# Mutating a minibinder against a bacterial deaminase-domain protein

The target was a bacterial CMP/dCMP-type deaminase domain-containing protein.

Target sequence: MTGRDQEYMRQAIRLAEQGMNAGAGGPFGALIVLDGKVIGSGWNRVLATNDPTAHAEIVAIRDACRRIGRYWLEGSAIYVNCEPCPMCLAAIHWARIGRLCFAATRKDAAAINFADDDIYREVCLPPEERAMPTLQMLRDEALEVMHRWPSLNGQRPY

Starting binder sequence: MTEQEKDVKMLAEMAADNMEGLKITKKNYETAIYIVLSIYSIMRDVLTEKDAKALAKKYTDKYVKSDKKFSVDKKDFVDMMLEIAKEIEQ

Predicted complex (target, then binder):
């Protein structure tokens, strides 16, 4: 952990406070750094936008990708004032962010009514054992479309 | 535009985007400037915390005359932050 990591974390914490005080959402902030430069930032905007996915990490990832014009952030670090929930951790992985730094824990977030234990449990269960009512249907019809993807010009996995 | 000014421009745009759709106080505005300058200082190692706070207050007082909540115009905020960047370069 470097002195710059602590400085960036302080800014993530300040972002969390500012967004909360501005009425945008819960007390969560995020900052993304690549090659010594901040490339994206965000705070929770769930209340401001009525978007349940507008967590600080999601806002920051979208901001960074828009600014640099690509969907991957390899080599970057993300600083979040609080340990990511499963949605945001998955988003960090999809963005190929190279390092995650956080301050407060999931238990700290739960103590202020942002618990995610049920989500973690659900993700770890086999699909058929989940509490979310779930049906599978039309697999072959869906696959017919999906199988055309590899043959489209210039397509690459992401 | 200098590389320093490009950095400030990008950081100012981030801050303005985060404030989009919000009604904020004069204190929120001052804090937004301070956060931009603090990040800029980390990236460039050019300002003390004292100097960043002083600039944030100075420019807030210059541009915000009322205690009422207001919306931040992105272009105005970015232009103001570029004024600050030019002052720092002096």
């Amino acid at each position: 952990m470097t002195g710059r990591d602590q400085e960036y974390m302080r800014q993530a914490i300040r972002l969390a406070e500012q967004g909360m005080n501005a009425g945008a959402g819960g007390p969560f902030g995020a900052l993304i750094v690549l090659d010594g430069k901040v490339i994206g930032s965000g705070w929770n905007r769930v209340l401001a936008t009525n978007d349940p996915t507008a967590h600080a990490e999601i806002v920051a990832i979208r901001d960074a990708c828009r600014r640099i014009g690509r969907y991957w952030l390899e080599g970057s670090a993300i600083y979040v004032n609080c340990e990511p929930c499963p949605m945001c951790l998955a988003a960090i992985h999809w963005a190929r962010i190279g390092r995650l730094c956080f301050a407060a824990t999931r238990k700290d977030a739960a103590a202020i009514n942002f618990a995610d234990d049920d989500i973690y449990r659900e993700v770890c269960l086999p699909p058929e054992e989940r509490a979310m009512p779930t049906l599978q249907m039309l697999r072959d019809e869906a696959l017919e479309v999906m199988h055309r993807w590899p043959s489209l010009n210039g397509q690459r996995p992401y | 535009m200098t590389e320093q000014e490009k950095d400030v421009k990008m950081l100012a745009e981030m801050a303005a985007d985060n404030m989009e759709g919000l009604k904020i106080t004069k204190k929120n505005y001052e804090t937004a400037i301070y956060i931009v300058l603090s990040i800029y200082s980390i990236m460039r190692d050019v300002l003390t915390e004292k100097d960043a706070k002083a600039l944030a207050k100075k420019y807030t007082d210059k541009y915000v005359k009322s205690d009422k909540k207001f919306s931040v115009d992105k272009k105005d905020f970015v232009d103001m932050m570029l004024e600050i960047a030019k002052e720092i370069e002096q």

All structures and effects on binding were predicted by computer, not measured.

1. The first step made binder mutations N18Q, L22I and I42P. N18 had hydrogen-bonded to target S41, W43 and R45, L22 had touched target A24 and W43, and I42 had lain against target E7, Y8 and Q11. The trio was predicted to weaken binding greatly. No reliable pose emerged, though proline may have disrupted the binder's second helix. The starting design remained the baseline.

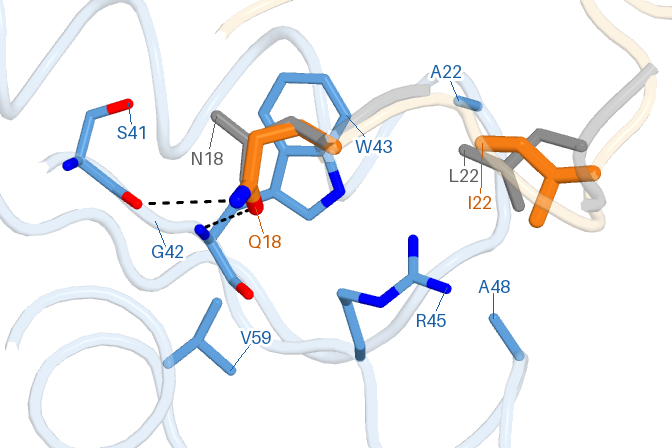
N18Q and L22I near target S41, W43 and R45, with old side chains gray, new ones orange and target residues blue. Dashes in these pictures mark polar contacts in a single prediction; the discussion ignores those that don't recur across predictions.

2. Next came L11F, N28S, A32M and I35A. L11 had touched target V38, N28 and more faintly A32 had met target Q18, and I35 had rested on target R14 and L15. The variant showed much poorer predicted binding. Without a dependable model of the complex, the cause stayed open.

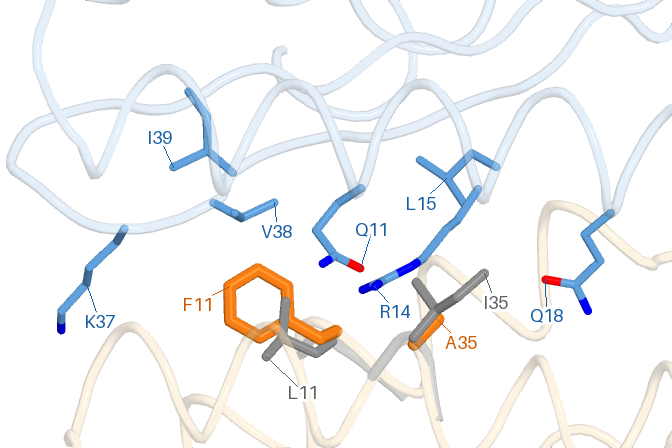
I35A and L11F, overlaid on the earlier pose, near target R14, L15 and V38.

3. S38L replaced a second-helix serine that had grazed target Q11 and R14. With it, the design likely ranked below the baseline as a binder. Leucine packed against both residues, while binder Y34 lost its hydrogen bond to target R14. The extra bulk perhaps crowded that arginine.

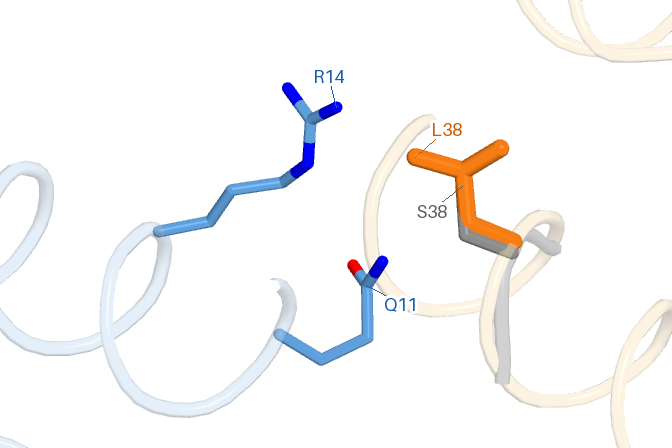
S38L beside target Q11 and R14.

4. This step combined I24V, Y34Q and I42W. I24 had brushed target A22, Y34 had bonded to target R14, and I42 had sat against target E7, Y8 and Q11. Relative to the baseline, the modelled association weakened sharply. No trustworthy pose resulted, so poor accommodation of the large tryptophan was only one possibility.

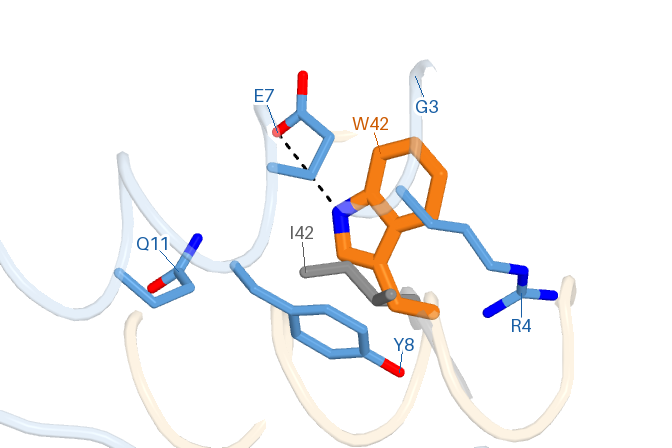
I42W near target R4, E7, Y8 and Q11.

5. M43Q changed a second-helix methionine that had leaned on target K37 and V38. It was predicted to strengthen binding. Glutamine kept the K37 contact and hydrogen-bonded to the V38 backbone, suggesting that this target strand offered a polar partner that methionine could not satisfy. Although the salt bridge from binder E13 to target R67 disappeared, this became the baseline.

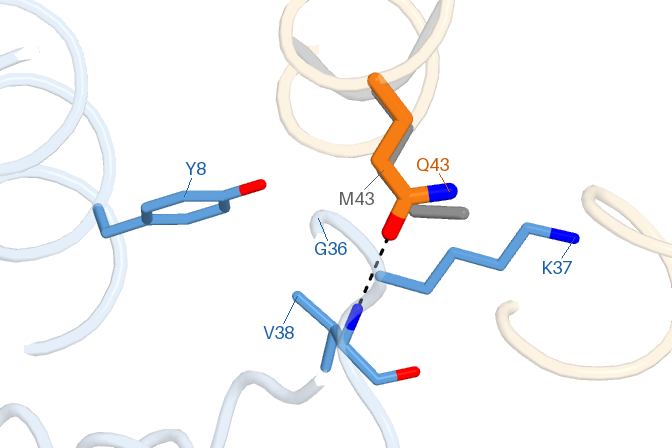
M43Q beside target K37 and V38.

6. E20K, Y34F and D73N followed. E20, in a loop, had made a backbone hydrogen bond with target R45, Y34 had rested on target R14, and D73 had lacked a steady partner. The variant showed better predicted binding. K20 and F34 preserved those contacts, N73 stayed unengaged, and binder E49 gained a salt bridge to target R14. That bridge may have helped, but no single mutation could be credited. All three were carried forward.

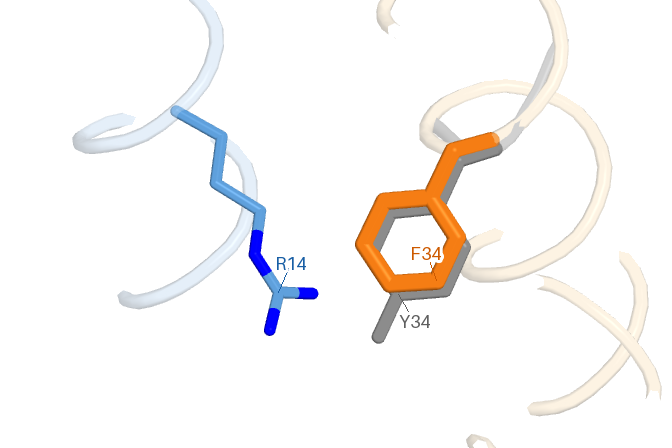
Y34F beside target R14.

7. M14L altered a first-helix methionine that had spanned target V38, I39, G40 and R67. The resulting binder was expected to rank below the baseline. Leucine kept every partner but V38, probably because its shorter, branched side chain lacked methionine's reach.

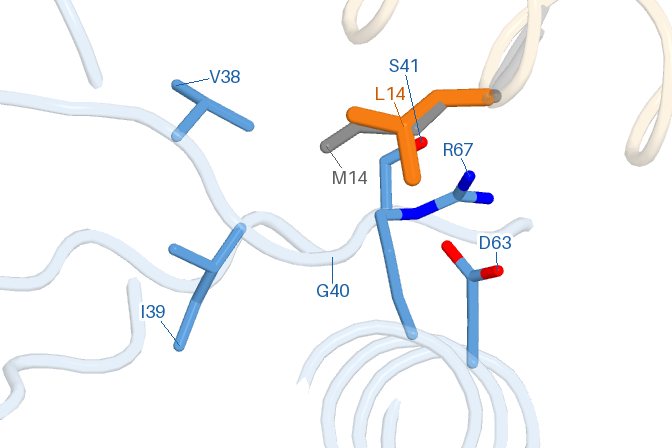
M14L near target V38, I39, G40 and R67.

8. This step made D7H, L22M, I24A and Q43H. On the target, D7 had paired with K37, L22 had touched A24 and W43, I24 had grazed A22, and Q43 had bonded to the V38 backbone. Against the baseline, the computed association was far weaker. H7 lost the salt bridge, M22 shifted to target A22, and H43 bonded to target Y8 and G36 instead. Several useful contacts had plausibly been lost at once.

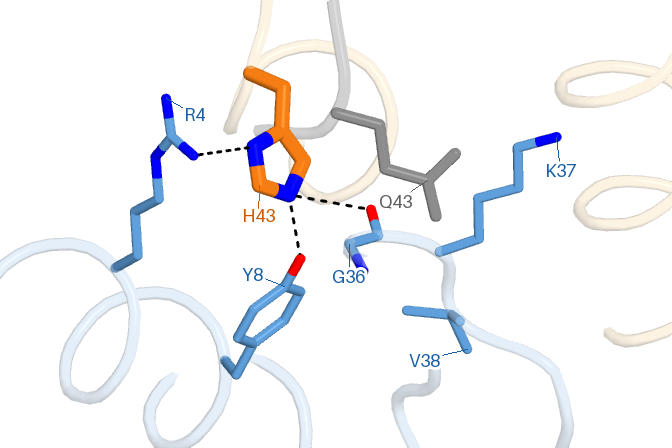
Q43H near target Y8, G36, K37 and V38.

9. A15M, N18Q, N28L and T31N came together. A15 had made no lasting contact, N18 had engaged target S41, W43 and R45, and N28 and T31 had met target Q18. The set was predicted to strengthen binding. M15 now lay against target W43, binder Q18 bonded to the backbone of target S41 and W43, L28 reached target N21 and A22, and N31 hydrogen-bonded to target Q18. Added nonpolar packing and hydrogen bonds may both have contributed, and all four mutations entered the baseline.

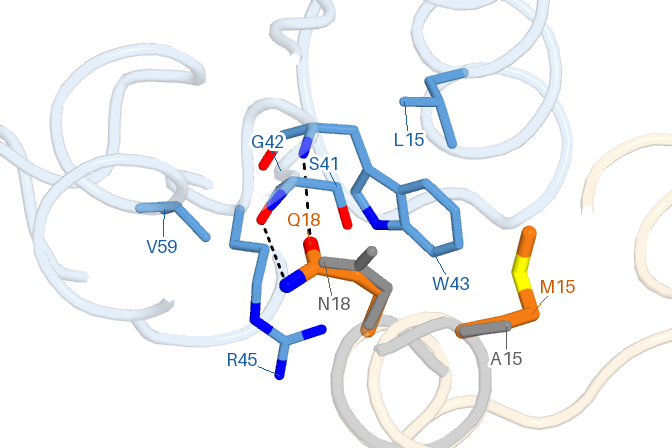
N18Q and A15M near target S41, G42, W43 and R45.

10. Next were D17A, I24T and L28E. D17 had formed salt bridges with target R66 and R67, I24 had skimmed target A22, and L28 had covered target N21 and A22. The variant showed poorer predicted binding. A17 gave up both bridges, T24 had no steady partner, and E28 lost target N21. Reduced charge pairing or packing could have been responsible.

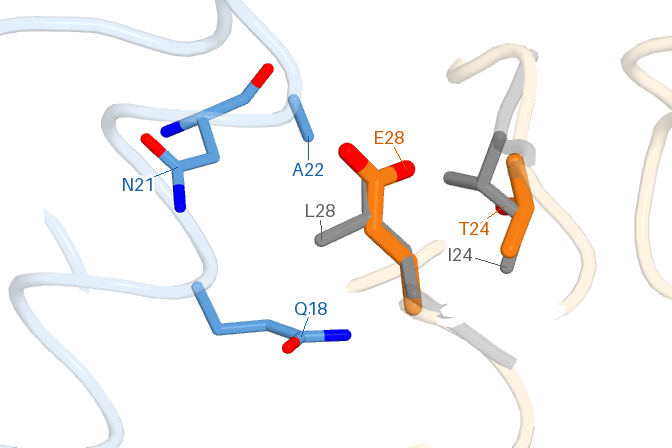
L28E and I24T near target Q18, N21 and A22.

11. This step introduced L11I, M14Y, L22A and E49Y. L11 and M14 had shared target V38, L22 had touched target A24 and W43, and E49 had paired with target R14. The design likely ranked far below the baseline as a binder. It could not be placed confidently on the target, so no contacts explained the drop.

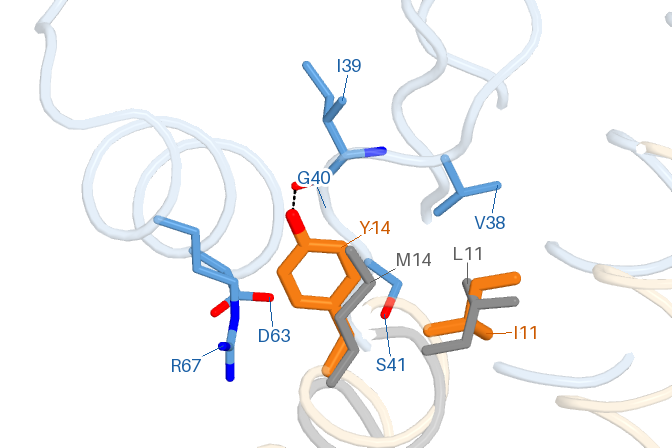
M14Y and L11I near target V38, I39, G40 and R67.

12. I35S replaced a second-helix isoleucine nestled against target R14, L15 and Q18. Relative to the baseline, it greatly weakened the modelled association. Serine hydrogen-bonded to target Q18, but the packing vanished, as did hydrogen bonds from binder L28, N31 and S38. Isoleucine's nonpolar bulk apparently seated this whole stretch of helix.

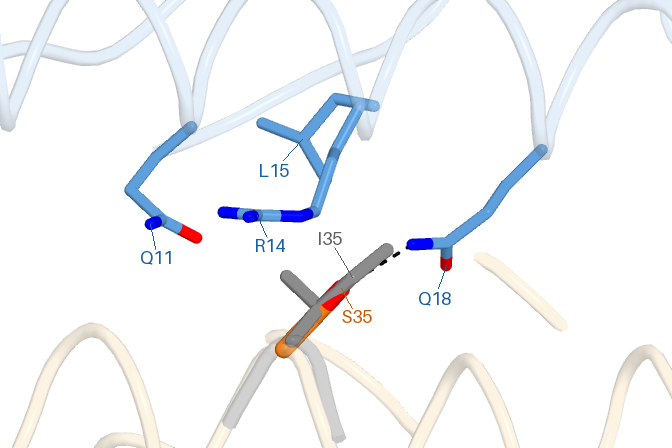
I35S beside target R14, L15 and Q18.

13. M10Y, A32N, I35L and I42D followed. On the target, M10 had touched I39 and R67, A32 had grazed Q18, I35 had covered R14, L15 and Q18, and I42 had met R4, E7, Y8 and Q11. The combination was predicted to weaken binding. Y10, N32 and D42 each made hydrogen bonds, but L35 lost target Q18, and D42 packed less widely and sat near the acidic target E7. Repulsion and lost packing may have outweighed the new bonds.

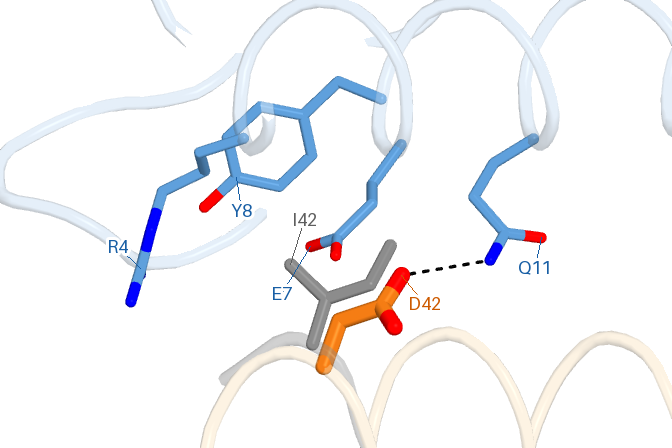
I42D near target R4, E7, Y8 and Q11.

14. Then came L11F, M15L and A32S. L11 had touched target V38, M15 had lain on target W43, and A32 had brushed target Q18. This variant showed poorer computed binding. The first two positions kept their partners and S32 gained a hydrogen bond, but binder M10, Q18 and L22 each lost a contact. The new shapes perhaps disturbed their neighbors' fit.

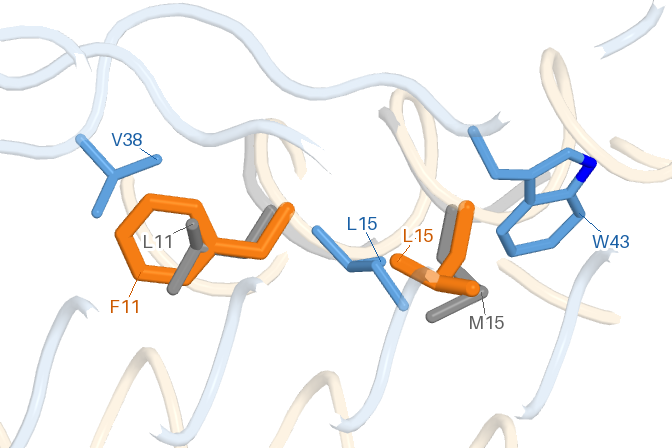
M15L and L11F near target L15, V38 and W43.

15. This step made Q4I, M10V, Q18N and D51E. Q4 and D51 had lacked steady partners, M10 had touched target I39 and R67, and binder Q18 had bonded to target S41, W43 and R45. The design likely ranked alongside the baseline as a binder and was not adopted. V10 only grazed target R67, while N18 bonded to the same three residues as glutamine, suggesting that either amide could serve.

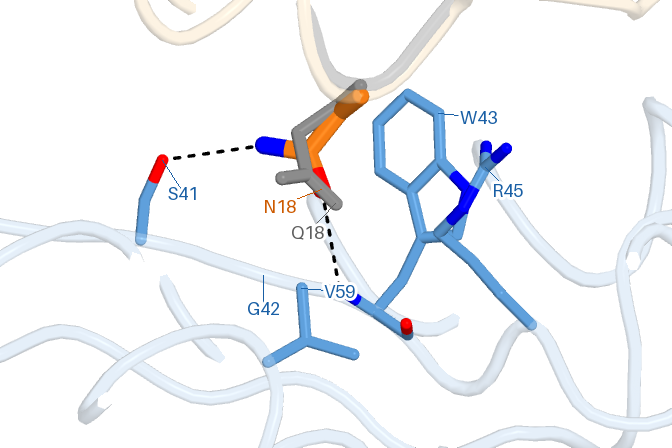
Q18N near target S41, G42, W43 and R45.

16. M15F, Q18M, M19S and Q43M were tried together. Binder M15, Q18 and M19 had all contacted target W43, and Q43 had bonded to the target V38 backbone. Compared with the baseline, the predicted association weakened greatly. F15 packed more widely, but S19 scarcely reached target W43, and neither new methionine reproduced its glutamine's bonds to the target backbone. Those losses probably dominated.

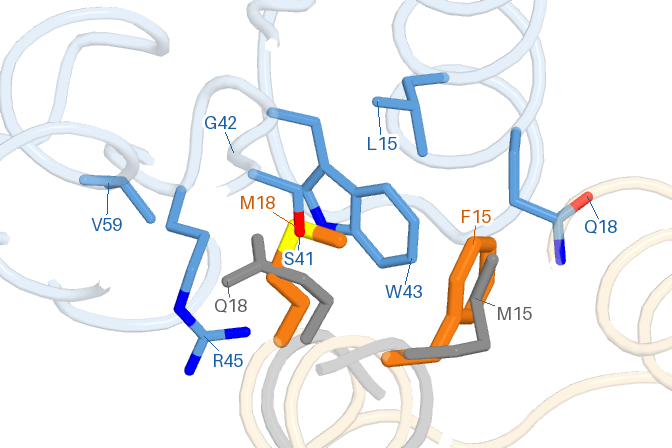
Q18M and M15F near target L15, Q18, S41 and W43.

17. This step combined E5Q, L28Q, V36I and Q43M. E5 and V36 had made no lasting target contact, L28 had covered target N21 and A22, and Q43 had bonded to target V38. The set was predicted to weaken binding severely. Q28 traded packing for a hydrogen bond to the target N21 backbone, and M43 lost the V38 bond. Undoing step 5 probably contributed, though its share was not isolated.

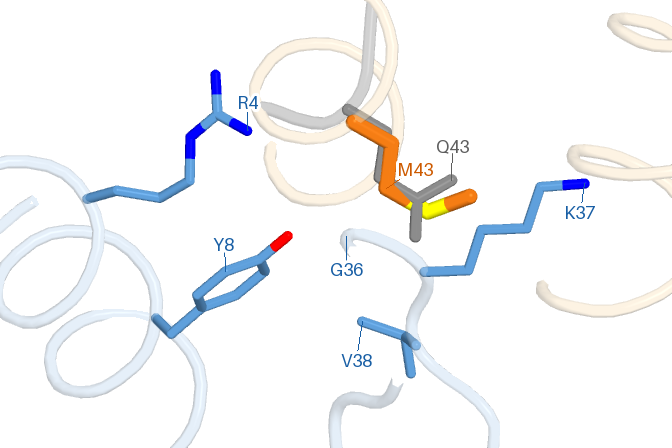
Q43M beside target K37 and V38.

The best design was that of step 9, carrying A15M, N18Q, E20K, N28L, T31N, Y34F, M43Q and D73N. Its interface was modelled with confidence, and it was predicted to bind far better than the start.

Final binder sequence: MTEQEKDVKMLAEMMADQMKGLKITKKLYENAIFIVLSIYSIQRDVLTEKDAKALAKKYTDKYVKSDKKFSVNKKDFVDMMLEIAKEIEQ

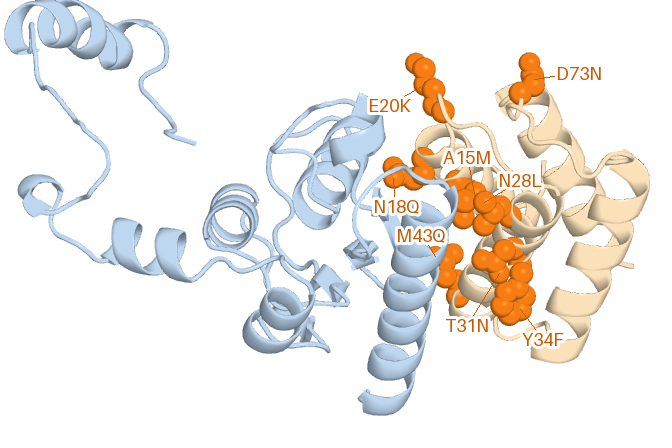
The final complex, with the target pale blue, the binder pale orange and side chains that differ from the start as orange spheres.

What did this target want? Single mutations gave the clearest answers. The predictions favored nonpolar bulk at binder position 35 against target R14, L15 and Q18, a long, flexible methionine at 14 across target V38 to G40, a small serine at 38, and a glutamine at 43 to hydrogen-bond with the target V38 backbone.

Less certainly, grouped mutations favored an amide at binder position 18, nonpolar side chains at 15, 19 and 22 around target W43, leucine at 28 and isoleucine at 42. They also supported acids at 7, 17 and 49, facing target K37, R66/R67 and R14 respectively. The predictions argued against serine at 35, leucine at 14 or 38 and methionine at 43, and more tentatively against proline, tryptophan or aspartate at 42. Where a new hydrogen bond cost a residue most of its packing, the trade was generally disfavored.